Client: My target is a Rieske domain-containing protein from Pseudomonadota: MKTMLRLCAESEVVEGVPVSVELDNIPPLAVYRINDEIYVTDRTCTHGDADLTEGFQDGDEIECPFHGGSFSIKTGEAVNLPCSKPLTTYPVQVIDGIVCIEMPNHSA

The starting design is a nanobody: EVQLVESGGGLVQPGRSLTLSCAASGFTSSILWMGWYRQAPGKQRELVAAIKYGRTNYADSVKGRFTISRDNAKNSIYLQMNSLRPEDTALYYCAAKKVGVSPVYWGQGTQVTVSS

Here is the predicted structure of the unmutated complex.
Amino acid sequence: MKTMLRLCAESEVVEGVPVSVELDNIPPLAVYRINDEIYVTDRTCTHGDADLTEGFQDGDEIECPFHGGSFSIKTGEAVNLPCSKPLTTYPVQVIDGIVCIEMPNHSA
Amino acid sequence: EVQLVESGGGLVQPGRSLTLSCAASGFTSSILWMGWYRQAPGKQRELVAAIKYGRTNYADSVKGRFTISRDNAKNSIYLQMNSLRPEDTALYYCAAKKVGVSPVYWGQGTQVTVSS
């Protein structure tokens, strides 16, 4: 049986307004809506330690709030400089209206 | 106090046009982006259009029909809605976010009803 982490209510996630989720002993996560589908990435920009939920969502892309770099929300790939390292993305299941992911692998 | 005040809603027939306006006041720092969202009864609030420094993003359902614009001197945004359809019926909200750590600020909404 897979261990699932419950992140937030699906209804809380509005396109263009990413939701920040902080759980004990797990890096902060960002939850997004794109065309009625839910996506999850690390919240921390890989270029700096900026909070991506404070940025600007342009469709499938999330722009870092301070440096203008961006990432694909769906794939994690860096799109615009200065961002170059990809974000980690997490497969999502919505269970009883709750956004869930499998327990992440931590190499901490 | 931050305020977003929408106006321009009303009852219109399908195929007609309507312009919404939103005036922002009380912001203590630069606005990062502004946008329009809508919520029909029994549905979740959804993005309609957003604008950041002239870059625009539109929901697929309104592309080619709706245009967002911004007047920085007036701290206002507008939504030109052409070719209105019954499914565009909703309460339309103005939203804004400041540069830096900031919540999204919401207006009270203006009703748009598209009906024969």

How does it sit on the target?

Consultant: It has no reliable placement, so its contacts are unknown. Everything said here about structures and binding comes from computed predictions, not measurements. Numbering runs sequentially along each chain, without an antibody scheme.

Client: What does R55F do in the binder's CDR2 loop?

Consultant: It trades a positive arginine, with no known partner, for an aromatic ring. This is predicted to diminish binding. The variant has no dependable pose either, so contacts cannot explain the loss.

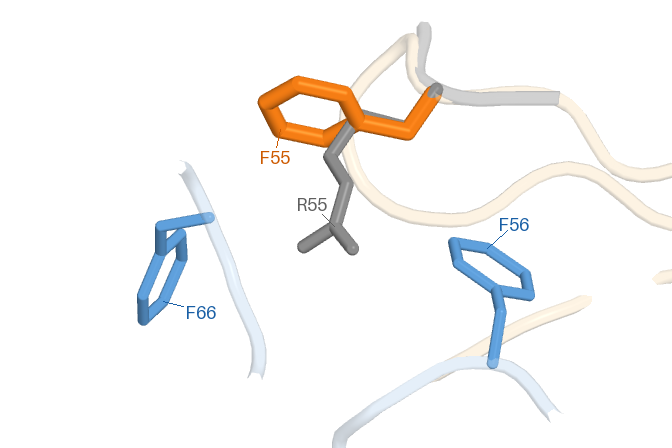
R55F is shown near target F56 and F66, with the old side chain gray, the new one orange and target residues blue. These views use one predicted model apiece and draw its polar contacts as dashes; the description keeps to bonds found in a majority of the models.

Client: And V101I, in CDR3?

Consultant: Isoleucine adds a carbon to a branched, hydrophobic side chain. The variant is expected to be a weaker binder than the start, and its placement stays uncertain.

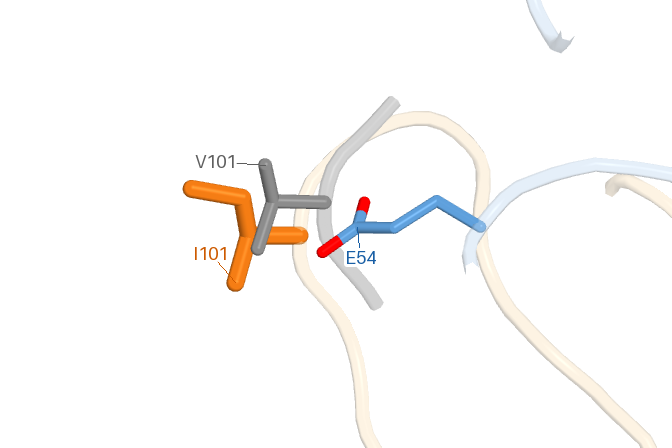
V101I is shown with target E54.

Client: How about N57P, in CDR2?

Consultant: A polar amide becomes a rigid ring, which is predicted to diminish binding. Proline may restrict the loop unfavorably, though there is no trustworthy pose to confirm that.

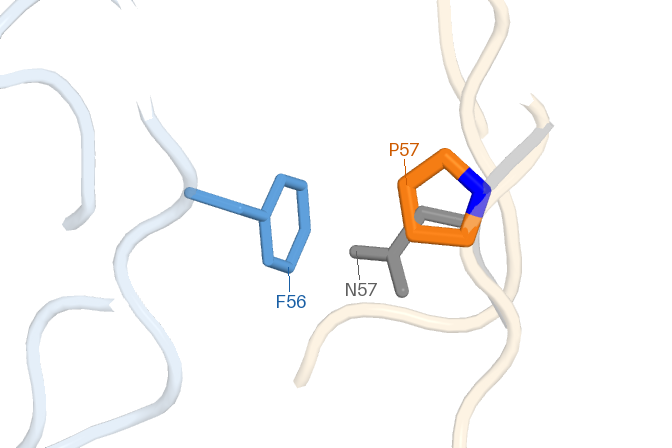
N57P is shown with target F56.

Client: What happens with K97N, in CDR3?

Consultant: Lysine gives way to a shorter, neutral residue, and a weaker binder is expected. Docking remains unresolved, but losing a positive charge could matter against so acidic a target.

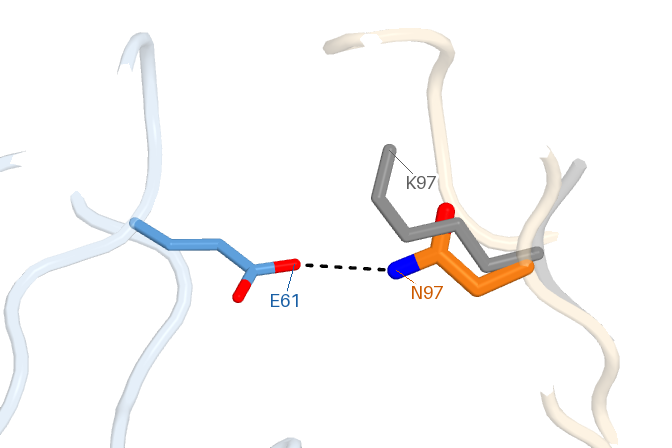
K97N is shown with target E61.

Client: And K52Y, in CDR2?

Consultant: Replacing this lysine with tyrosine is predicted to leave binding about the same. No clear pose emerges, and the mutation is not kept.

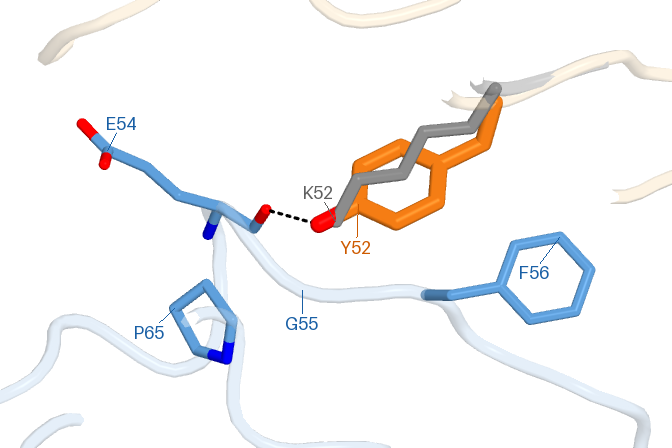
K52Y is shown with target E54, G55, F56 and P65.

Client: What about T28I, in CDR1?

Consultant: Threonine's hydroxyl is exchanged for more hydrocarbon. That is predicted to diminish binding, with no reliable contacts to say why.

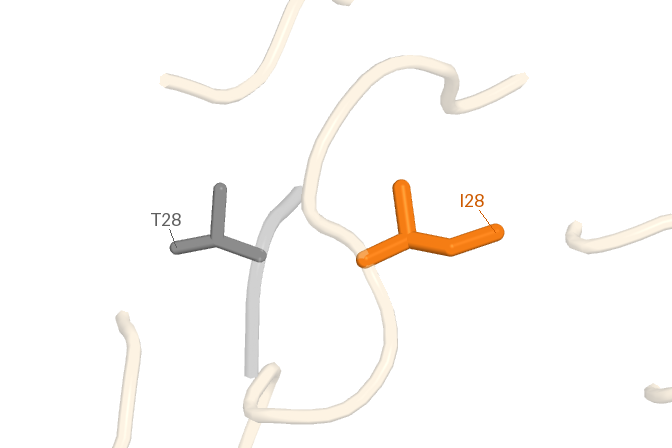
T28I is shown, with no target residue close enough to draw.

Client: How does V104I fare, in CDR3?

Consultant: The side chain stays hydrophobic and grows a little. This variant is expected to be a weaker binder, and its uncertain placement leaves the cause open.

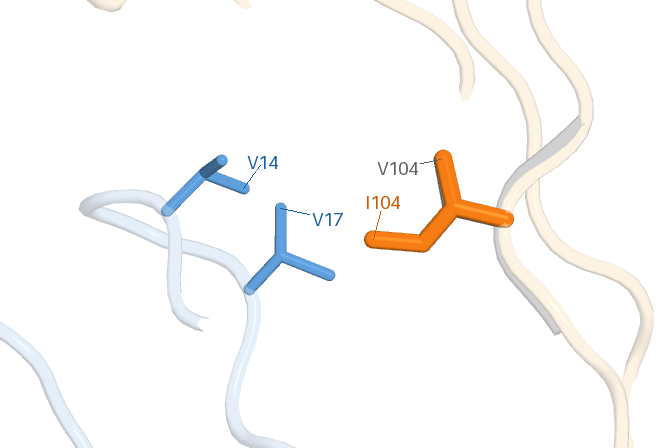
V104I is shown with target V14 and V17.

Client: What does N57H do?

Consultant: It replaces the CDR2 amide with a larger imidazole ring and is predicted to diminish binding. The pose is still undefined, but since proline also loses ground, asparagine's size or backbone preferences may suit this position.

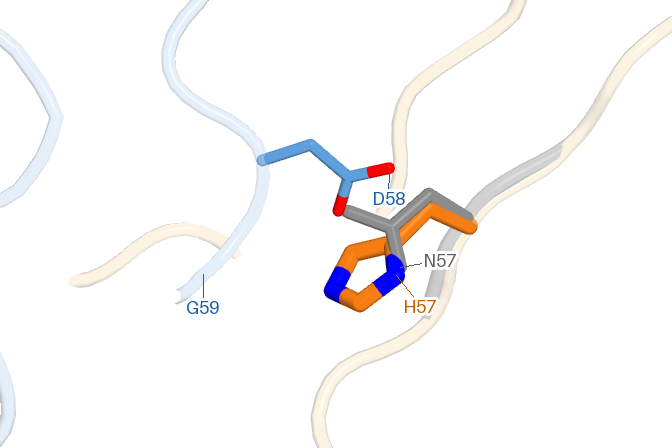
N57H is shown with target D58 and G59.

Client: And next door, T56Y?

Consultant: A small CDR2 residue becomes a bulky aromatic one. A weaker binder is expected, for reasons the unsettled structure cannot show. The start remains the best design so far.

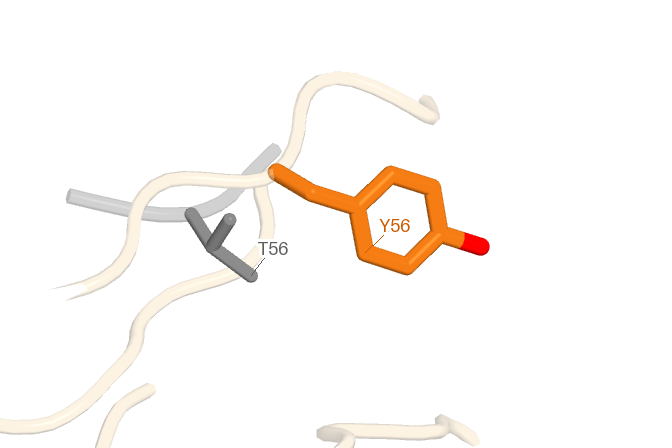
T56Y is shown, with no target residue near enough to include.

Client: What about S102N, in CDR3?

Consultant: Serine, whose partners are unknown, becomes a longer amide. This is predicted to boost binding. The nanobody now takes a defined pose, with its N102 hydrogen bonding to the backbone of target S20, in a strand. The amide plausibly reaches a backbone group that serine's short hydroxyl cannot. S102N is carried forward in the best design so far.

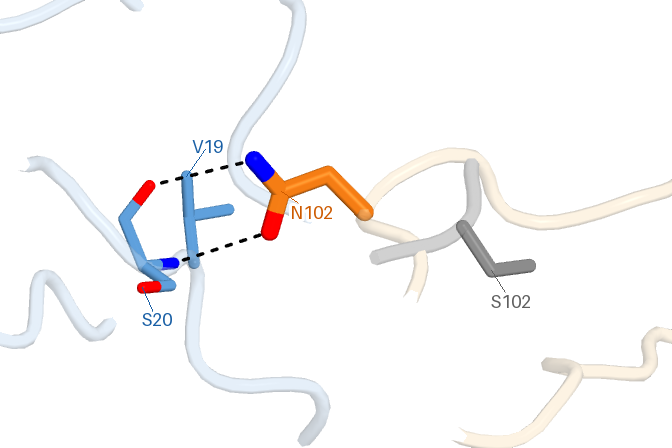
S102N is shown with target V19 and S20.

Client: From that design, what does N102H do?

Consultant: It puts histidine in place of the asparagine bonded to target S20. The variant is expected to be a far weaker binder, and the defined pose is lost. Histidine can form hydrogen bonds too, but its ring may be the wrong size or shape here.

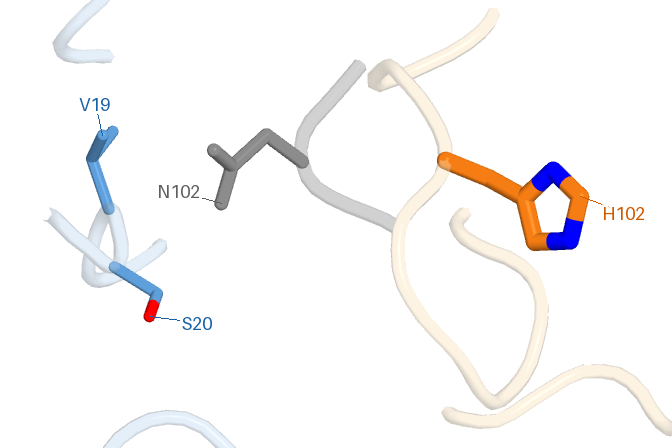
N102H is shown with target V19 and S20.

Client: And N102P?

Consultant: This also removes the amide that meets target S20. Predicted binding is about level with the best design so far. Proline only grazes target E54, and the nanobody shifts. Binder L32 now rests against target G55, and binder W33 against target F56. Binder K52 gains a salt bridge to target E63, while losing its hydrogen bonds to the backbone of target E54 and G55 and its packing against G55.

The new contacts may offset the lost ones, so the S20 bond seems to be just one way of settling the interface. N102 stays.

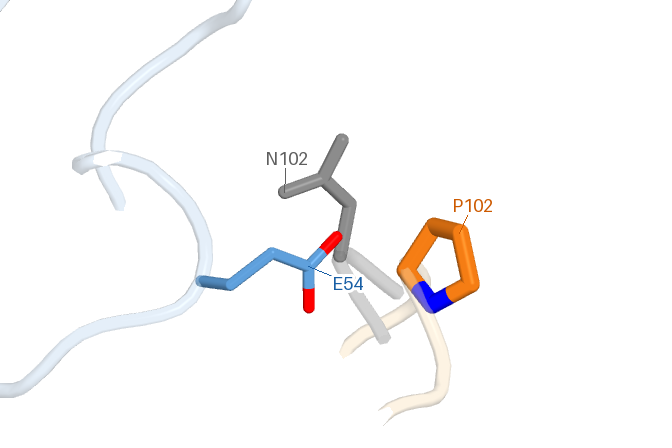
N102P is shown with target E54.

Client: What happens with R55Y?

Consultant: In the best design so far, binder R55 lies against target F56 and forms a salt bridge with target E63. Tyrosine is predicted to diminish binding sharply, leaving no reliable pose. A ring could supply packing but cannot replace the charge, which may also account for the phenylalanine result.

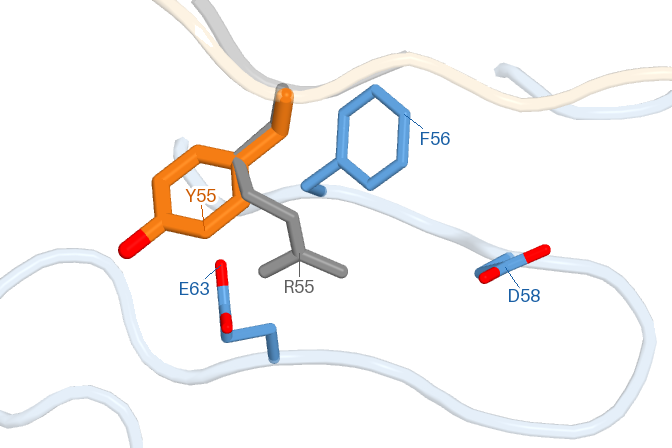
R55Y is shown with target F56, D58 and E63.

Client: What about N57P, now that S102N is present?

Consultant: Here binder N57 nestles against target F56 and D58. With proline, a much weaker binder is expected, and the placement becomes uncertain. Proline is unfavorable in both backgrounds, perhaps because it removes the amide and constrains the backbone.

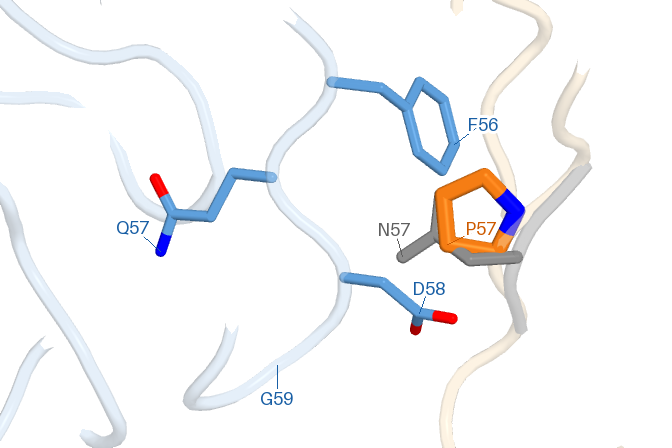
N57P is shown with target F56, Q57, D58 and G59.

Client: And K97E?

Consultant: Binder K97 touches target V17, and glutamate reverses its charge. This is predicted to diminish binding greatly, with no dependable pose remaining. The acidic target surface may repel glutamate. Together with K97N, that suggests a long, positive side chain suits this position.

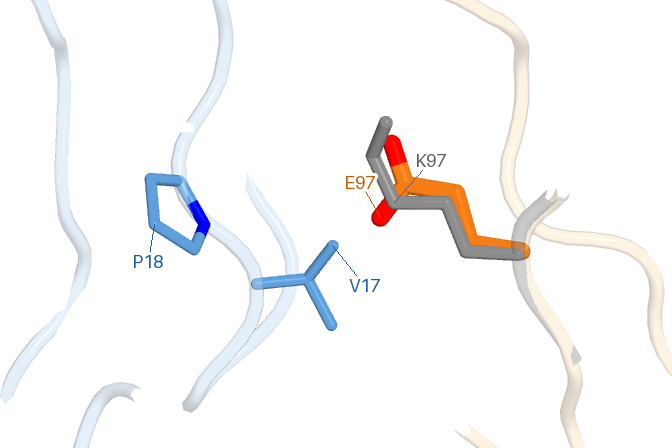
K97E is shown with target V17 and P18.

Client: What does L32N do, in CDR1?

Consultant: Binder L32 presses a hydrophobic side chain against the charged target E54. Asparagine is predicted to boost binding greatly, making this the best design so far. N32 itself only brushes E54, but salt bridges appear elsewhere, from binder K97 to target E54 and from binder R55 to target D58. Leucine probably crowds or shields the glutamate, and a smaller polar neighbor may free it to pair with lysine. A mutation can thus help through contacts that other residues make.

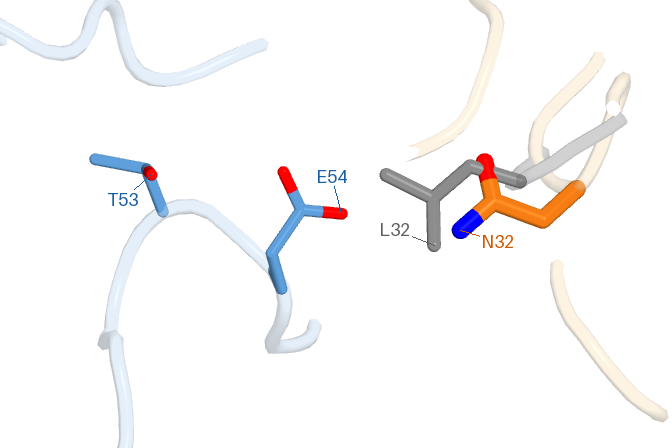
L32N is shown with target T53 and E54.

Client: Which design is best overall?

Consultant: The one carrying L32N and S102N: EVQLVESGGGLVQPGRSLTLSCAASGFTSSINWMGWYRQAPGKQRELVAAIKYGRTNYADSVKGRFTISRDNAKNSIYLQMNSLRPEDTALYYCAAKKVGVNPVYWGQGTQVTVSS

It is expected to be a far stronger binder than the start, although confidence in its modelled interface is only moderate.

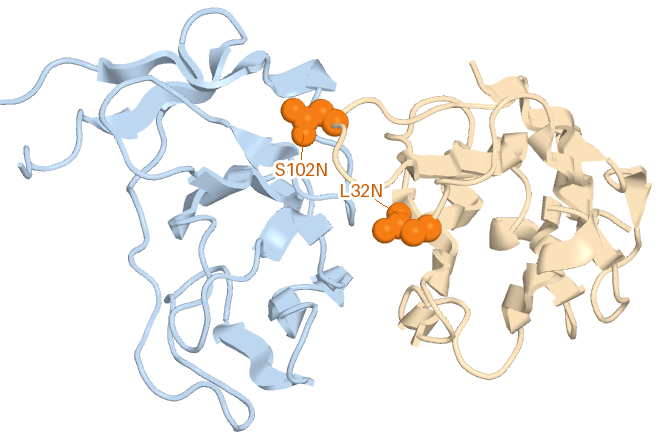
The whole final complex shows the target in pale blue and the binder in pale orange, with binder N32 and N102 as orange spheres.

Client: So what does this target want from a binder?

Consultant: The predictions favor long, positive side chains facing its acidic residues. Binder R55 pairs with target D58 and E63 while lying against F56, and binder K97 pairs with target E54 while touching V17. Binder K52 hydrogen bonds to the backbone of target E54 and G55, though its importance is less clear, since tyrosine there makes little difference in the starting design.

They also favor compact amides: binder N102 against target V19 and the S20 backbone, binder N57 against target F56, and binder N32 beside target E54. Proline is tolerated at binder position 102, with a shifted pose.

Hydrophobic contacts complete the modelled interface. Binder W33 and V104 cover target V17, and framework residues Y37 and W106 meet target V14. Target E15 contacts binder L47 and offers its backbone to binder Y37. Among these binder residues only V104 is varied, so the others' roles rest on the structure alone.

On the binder, the predictions argue against aromatics at 55, proline or histidine at 57, losing or reversing the charge at 97, histidine at 102 and leucine at 32. T28I, T56Y, V101I and V104I are also disfavored in the starting design, without a clear structural explanation.